Scientist: The target is the bacterial putative tautomerase YrdN. Its site combines short helical stretches with loops, including the C-terminal tail.

The target sequence is: MPFVRISLLRGKSPEYLRAVSDNIHRALVETFNVPHADRFQVIHQHEPAELIFDRNYLAGPRSDDFALFAITAGKPRSTQVRQAFFKRAAELLGQSPGIRPEDIMIVVTTTSPDEWSFGDGRAQMSEPGWEAQAFGSAA

The starting minibinder is: SKLLEYLYKKKAEIIAKIAVLKARIKRNGGAPEKDRKRLFKLNVNHEDAVWYIKQVTAREARAAQ

The two are predicted to dock like this:
């Protein structure tokens, strides 16, 4: 159940943005076992004064192709699974649309299932028995 | 409960699949990419089963108070 906020500088083509959207989702599907239909994303395109990042802190040099991915996850993952996700996301985004690994920054925030409403004023992941359906489908 | 019984059964199935795959890898002296990917997915499924069991156990314990 990840919600993804993608922040990058304005000026990318629709094809570039679609590739970013598709490949961050593919990385989640392949590593976090996210169901393919479980895709919720917002793309924030910024003027330069609205996206502030260091060019060299812990990675770099970062370019104007810098992209920040804020992932809100619906349940915890182990460090090993998170590491696999970071690596796979960099691989896929490097293939398409061609973002260099030093320009890809990812932060994962973990929430509880009862902090989500997918609509209808309901907390669907707190309803009795949802675990059997959600887990059985993913298996 | 029936939900916990289901989840424990699924966990046992996943553990058995992991054991079979690990035995195959050992016999073959290594793991091709498809086996490494499958083992990764099974380990994530195992993490899910453990986490769901924990959540349901805690919820049912609270309901019993």
């Amino acid at each position: 159940m990840p919600f993804v906020r993608i922040s990058l500088l304005r000026g990318k083509s629709p094809e570039y943005l679609r590739a970013v959207s598709d490949n961050i989702h593919r990385a989640l599907v392949e590593t976090f076992n996210v169901p393919h239909a479980d895709r919720f994303q917002v793309i924030h395109q910024h003027e330069p004064a609205e996206l502030i990042f260091d060019r060299n802190y812990l990675a770099g040099p970062r370019s104007d192709d810098f992209a920040l991915f804020a992932i809100t996850a619906g349940k915890p993952r182990s460090t090993q699974v998170r590491q696999a996700f970071f690596k796979r996301a960099a691989e896929l985004l490097g293939q398409s649309p061609g973002i260099r690994p030093e320009d890809i920054m990812i932060v994962v925030t973990t929430t509880s299932p009862d902090e989500w409403s997918f609509g209808d004023g309901r907390a669907q992941m707190s309803e009795p028995g949802w675990e059997a359906q959600a887990f059985g489908s993913a298996a | 409960s029936k939900l916990l019984e289901y989840l424990y059964k699924k966990k046992a199935e996943i553990i058995a699949k992991i054991a079979v795959l690990k035995a195959r890898i050992k016999r073959n002296g290594g793991a091709p990419e498809k086996d490494r990917k499958r083992l990764f997915k099974l380990n994530v499924n195992h993490e899910d089963a453990v986490w769901y069991i924990k959540q349901v156990t805690a919820r049912e314990a609270r309901a019993a108070q």

Colleague: Every structure and outcome here is computed, and none comes from a binding measurement. Each mutant is built on the best design so far, the incumbent, and compared with it. I label target residues as such, and the rest are the binder's.

Scientist: What do Lys41His and Trp51Glu, both in helix 2, do to affinity?

Colleague: They sharply reduce predicted affinity. Lys41 hydrogen-bonds to target Asn33 and the backbone of target Val29, while Trp51 lies against target Lys75, Pro76 and Pro113. Trading that broad ring for a carboxylate plausibly costs packing, but the mutant cannot be placed reliably, so the cause is uncertain. The starting design stays.

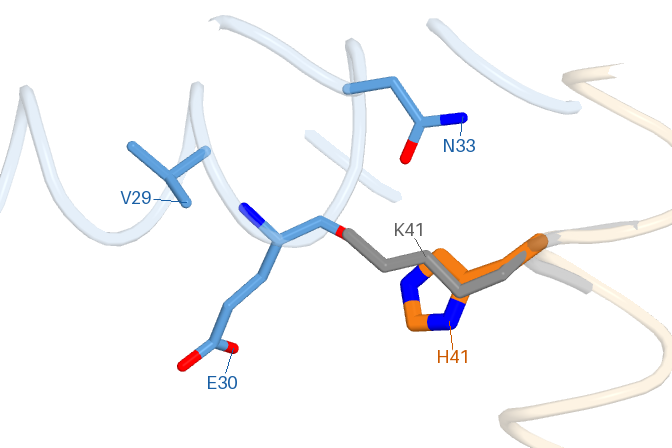
Lys41His is overlaid on the earlier pose, with the old side chain gray, the new one orange, and target Val29, Glu30 and Asn33 blue. Dashes in these pictures mark polar contacts in a single prediction; only those that persist from model to model count as bonds in the text.

Scientist: What's the binding verdict on Asn45Glu with Gln55Tyr?

Colleague: Favorable: predicted binding is stronger, and this becomes the incumbent. Position 45 gives up its hydrogen bond to target Asn33, but Tyr55 rests on target Pro113, where glutamine has no lasting contact. Aromatic rings stack well on proline, so I suspect that gain outweighs the loss.

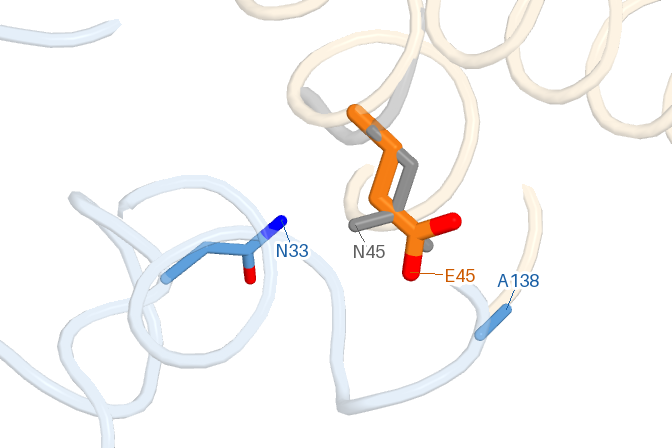
Asn45Glu is shown with target Asn33 and Ala138.

Scientist: Are Leu21Val, Glu45Asn and Tyr55Gln together favorable for binding?

Colleague: No, they are predicted to be unfavorable, so none is kept. Asn45 recovers its bond to target Asn33, while Gln55 loses hold of target Pro113. Position 21, in helix 1, makes no stable contact either way. This again suggests that the ring matters more than the bond.

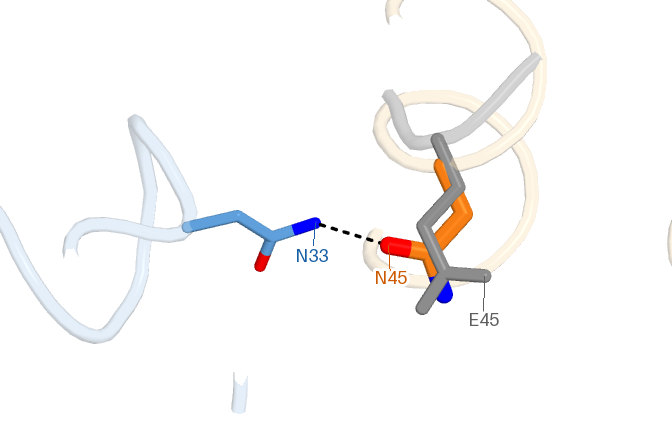
Glu45Asn is shown with target Asn33.

Scientist: Do Lys41Ser and Trp51Tyr compromise binding relative to the incumbent?

Colleague: No, they are a predicted improvement, and both carry forward. Ser41 loses the bond to target Val29 but keeps both hydrogen bonds to target Asn33. Tyr51 covers the same three target residues as tryptophan. Phe40 and Val44 also gain contact with target Val81, so the smaller side chains may let helix 2 settle more snugly.

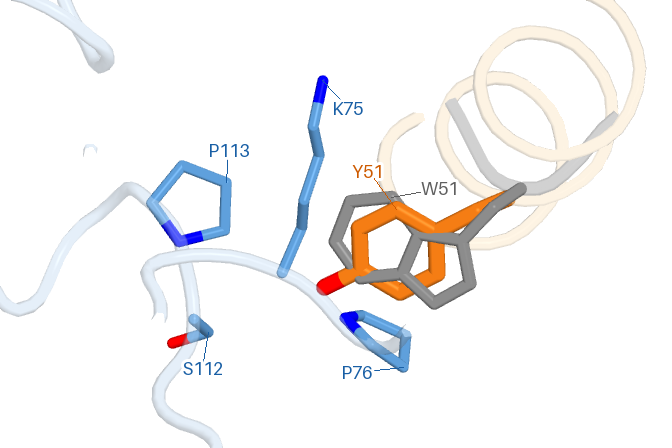
Trp51Tyr appears with target Lys75, Pro76, Ser112 and Pro113.

Scientist: What happens to affinity with Leu3Thr and Tyr52Phe?

Colleague: Predicted affinity stays about level, so the incumbent stands. Thr3, near the start of helix 1, meets target Trp130 and Glu131 just as leucine does. Phe52 loses the hydrogen bond to target Lys75 but still nestles among target Lys75, Trp130, Ala134 and Phe135. The ring seems to contribute more than the hydroxyl.

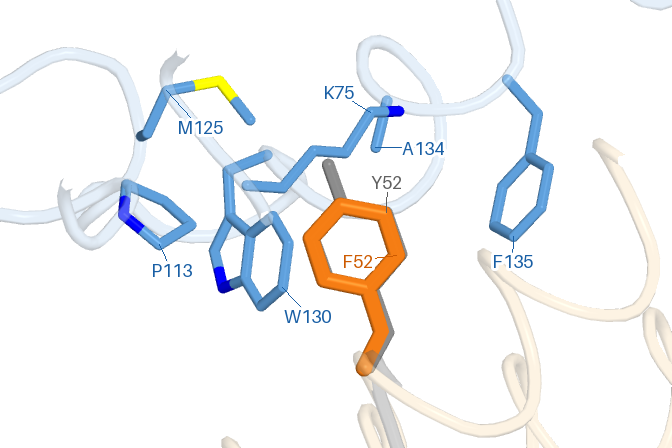
Tyr52Phe appears with target residues including Lys75, Trp130, Ala134 and Phe135.

Scientist: What's the verdict on Leu3Thr, Lys11Glu and Glu45Asn?

Colleague: Favorable: modelled binding strengthens, and all three enter the incumbent. Where Glu45 only grazes the surface, Asn45 hydrogen-bonds to target Asn33 and the backbone of target Gly136. Its amide can both donate and accept, which may suit these partners. Arg38 and Ser41 also pick up the target's tail at Ala139 and Ala138, respectively. Thr3 keeps leucine's contacts and position 11 has no persistent ones, so Asn45 is the likeliest contributor, though it isn't isolated.

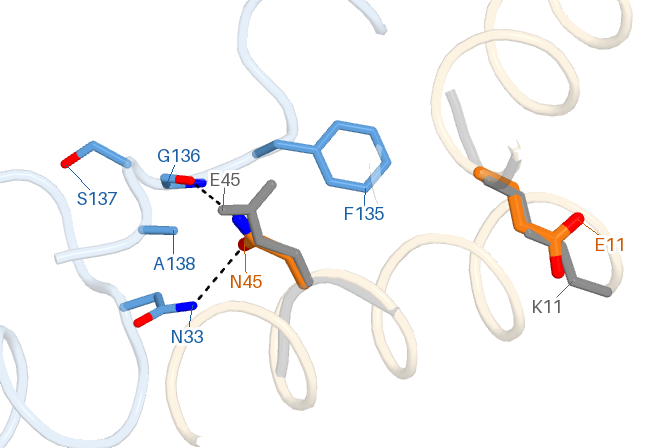
Glu45Asn and Lys11Glu are shown with target Asn33 and Phe135 through Ala138.

Scientist: Is Lys10Asp with Phe40Pro a favorable change?

Colleague: No, the prediction is strongly unfavorable, and both are dropped. Phe40 covers a largely nonpolar patch of target Thr31, Val81 and Ala84, which proline leaves. Proline also lacks a backbone NH and may distort helix 2. Asp10 still touches target Phe135, as lysine does, so I mainly suspect position 40.

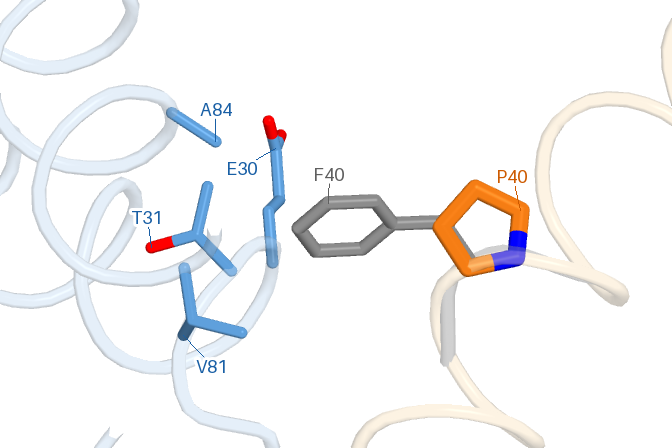
Phe40Pro is shown with target Glu30, Thr31, Val81 and Ala84.

Scientist: Do Leu42Gln and Asp48Ser compromise binding?

Colleague: No, predicted binding roughly matches the incumbent, which stays. Gln42 only brushes the tail, whereas leucine sits against target Ala138. Ser48 trades salt bridges with target Lys75 and Arg77 for a hydrogen bond to that lysine, and retains its packing. Those bridges may add little overall, perhaps because pairing charges means stripping away water.

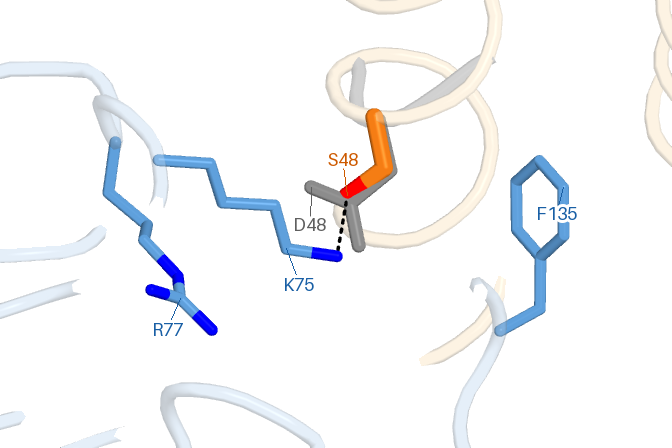
Asp48Ser appears with target Lys75, Arg77 and Phe135.

Scientist: What do Tyr6Phe, Ala49Gly and Tyr55Gln do to affinity?

Colleague: They reduce it in the prediction, so none is kept. The ring at 6 stays on target Ala132 but exchanges target Glu131 for Gly136. Gly49 lacks the methyl that meets target Phe135, and glycine tends to loosen helices. Gln55 leaves target Pro113. Any of these could hurt, and a new salt bridge from Arg59 to target Glu131 apparently doesn't compensate.

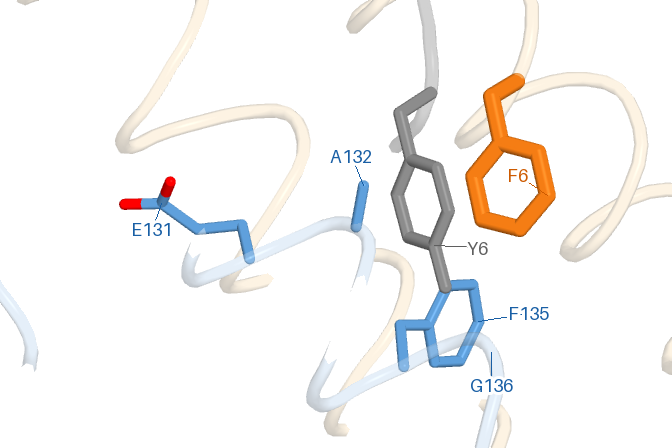
Tyr6Phe is shown with target Glu131, Ala132, Phe135 and Gly136.

Scientist: What's the binding verdict on Asn45Ser with Tyr52Ala?

Colleague: Unfavorable: computed binding is much weaker, and the incumbent holds. Ala52 retains only target Trp130, losing target Lys75, Ala134 and Phe135. Ser45 still bonds to target Asn33 but no longer to target Gly136. Since phenylalanine is tolerated at 52, the missing ring is a plausible cause, although the looser hold on the tail may share the blame.

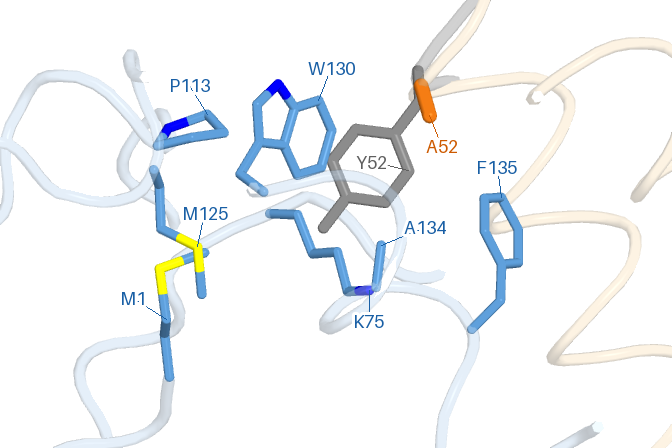
Tyr52Ala appears with target residues including Lys75, Trp130, Ala134 and Phe135.

Scientist: Are Ser41Gln, Tyr52Phe and Tyr55Arg favorable for binding?

Colleague: No, they are predicted to be very unfavorable and are discarded. Gln41 loses serine's hydrogen bonds to target Asn33 and its contact with target Ala138. Arg55 still reaches target Pro113 and adds a salt bridge to target Glu131, but Thr3 and Tyr6 lose contact with that glutamate. Phe52 gives up the bond to target Lys75, a loss tolerated earlier, so suspicion falls on the other two edits.

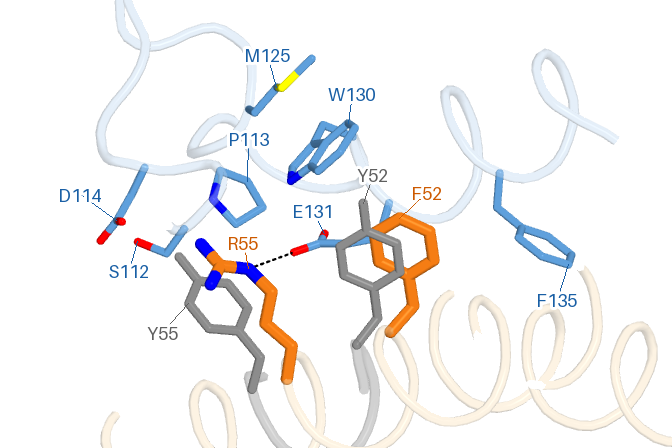
Tyr52Phe and Tyr55Arg are shown with target residues including Pro113, Trp130, Glu131 and Phe135.

Scientist: Does Ser41Gln with Asn45Asp compromise binding?

Colleague: Yes, predicted binding weakens, so neither carries forward. Gln41 keeps its backbone bond to target Asn33 but loses the side-chain bond and the contact with target Ala138. Asp45 holds target Asn33 but releases the backbone of target Gly136, perhaps because a carboxylate cannot donate a hydrogen bond. Arg38 and Leu42 lose the tail too.

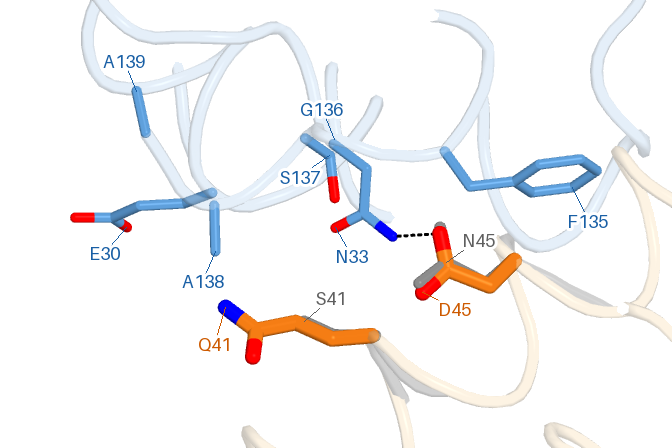
Asn45Asp and Ser41Gln appear with target Glu30, Asn33 and Phe135 through Ala139.

Scientist: How do Ile14Phe and Val44Asn affect affinity?

Colleague: They lower modelled affinity, leaving the incumbent in place. Phe14 meets target Phe135, as isoleucine does. Val44 sits among target Asn33, Arg77 and Val81, and asparagine loses the arginine while adding a bond to the backbone of target Thr31. Burying an amide may cost more than that bond repays, or the larger ring at 14 may fit less well.

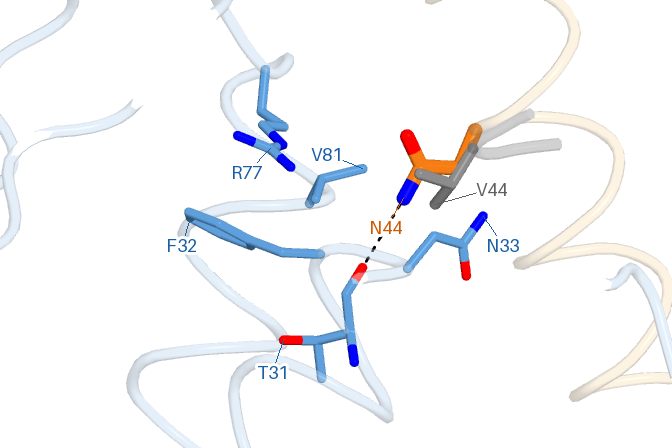
Val44Asn is shown with target Thr31, Phe32, Asn33, Arg77 and Val81.

Scientist: What's the verdict on Ser41Arg with Tyr55Arg?

Colleague: Unfavorable: predicted binding is far weaker, and both are dropped. Arg41 scarcely meets target Asn33 and loses both of serine's hydrogen bonds. Arg55 stays on target Pro113, yet Thr3 and Tyr6 again lose target Glu131, which helix 2 picks up. That shift accompanies every replacement of Tyr55 in this incumbent, suggesting that tyrosine helps set how the two helices meet the target.

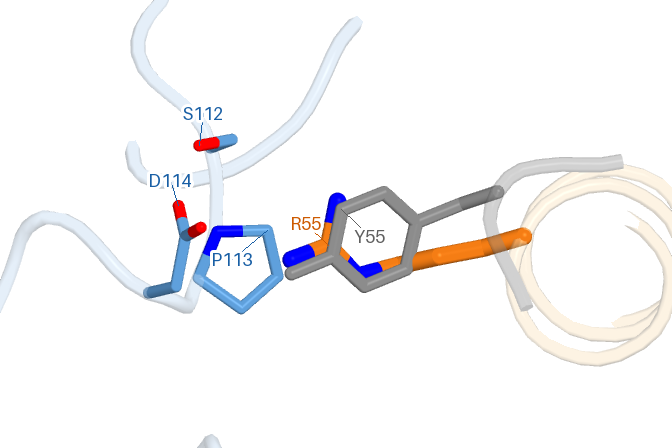
Tyr55Arg appears with target Ser112, Pro113 and Asp114.

Scientist: Are Arg38Asn, Phe40Ile and Glu47Gln a favorable combination?

Colleague: No, the computed effect is unfavorable, so they are set aside. The shorter Asn38 loses target Ala139, Ile40 fails to hold the patch around target Val81, and Gln47 gives up the hydrogen bond to target Ser78. Being hydrophobic may not suffice at 40 without phenylalanine's reach, but the three losses can't be separated.

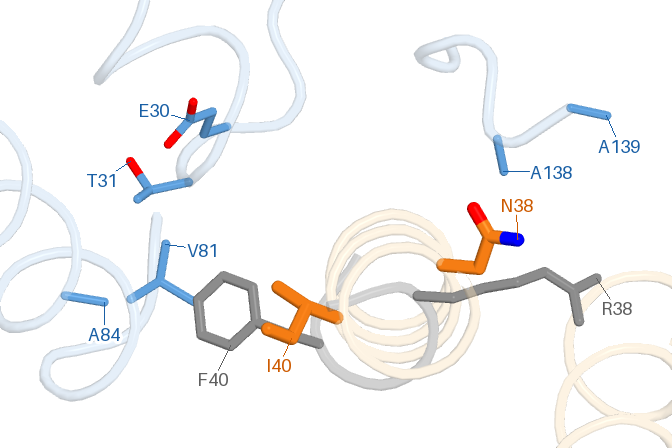
Phe40Ile and Arg38Asn are shown with target Glu30, Thr31, Val81, Ala84, Ala138 and Ala139.

Scientist: Do Ser41Ile and Tyr51Asp compromise binding relative to the incumbent?

Colleague: Yes, severely in the prediction, and neither is kept. Isoleucine removes the hydroxyl that bonds to target Asn33, and aspartate removes the ring lying on target Lys75 and Pro76. No dependable bound arrangement emerges, so there are no new contacts to explain the result.

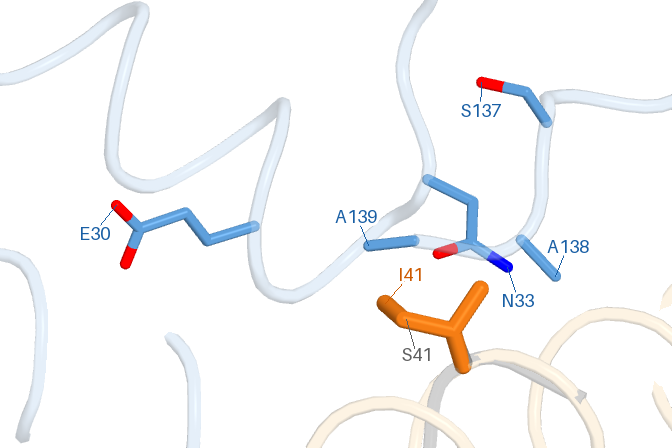
Ser41Ile is overlaid on the earlier pose with target Glu30, Asn33, Ser137, Ala138 and Ala139.

Scientist: Which design comes out best overall?

Colleague: The one carrying Leu3Thr, Lys11Glu, Lys41Ser, Trp51Tyr and Gln55Tyr, with position 45 back at asparagine. It is predicted to bind far better than the start, and its interface is modelled with confidence.

Its sequence is: SKTLEYLYKKEAEIIAKIAVLKARIKRNGGAPEKDRKRLFSLNVNHEDAVYYIKYVTAREARAAQ

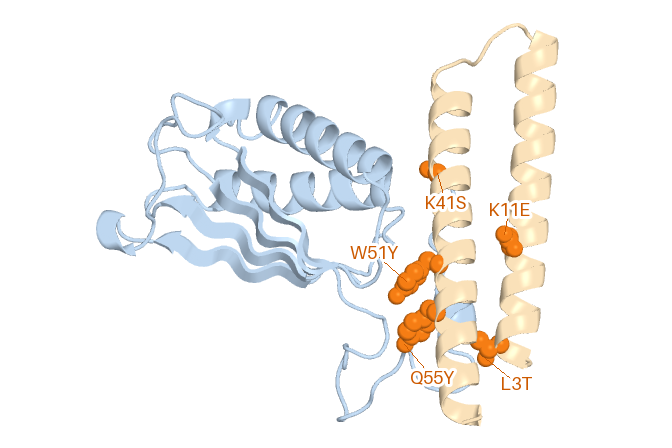
The whole final complex shows the target in pale blue and the binder in pale orange, with side chains that differ from the start as orange spheres.

Scientist: What does this target want from a binder?

Colleague: The predictions favor aromatic rings along helix 2: Phe40 on target Thr31, Val81 and Ala84, Tyr51 on target Lys75 and Pro76, tyrosine or phenylalanine at 52 against target Trp130 and Phe135, and Tyr55 on target Pro113. They favor compact, neutral hydrogen bonders, Ser41 and Asn45, linking target Asn33 with the tail, and small nonpolar residues at Val44 and Ala49. Helix 1 adds Leu7, Lys10 and Ile14 around target Phe135.

The salt bridges at 48 look negotiable, and extra ones to target Glu131 rescue no mutant. The predictions disfavor removing the rings, acids at 51, bulky residues at 41, a polar residue at 44, and proline or glycine within helix 2. Because the edits come in groups, each of these preferences remains an inference.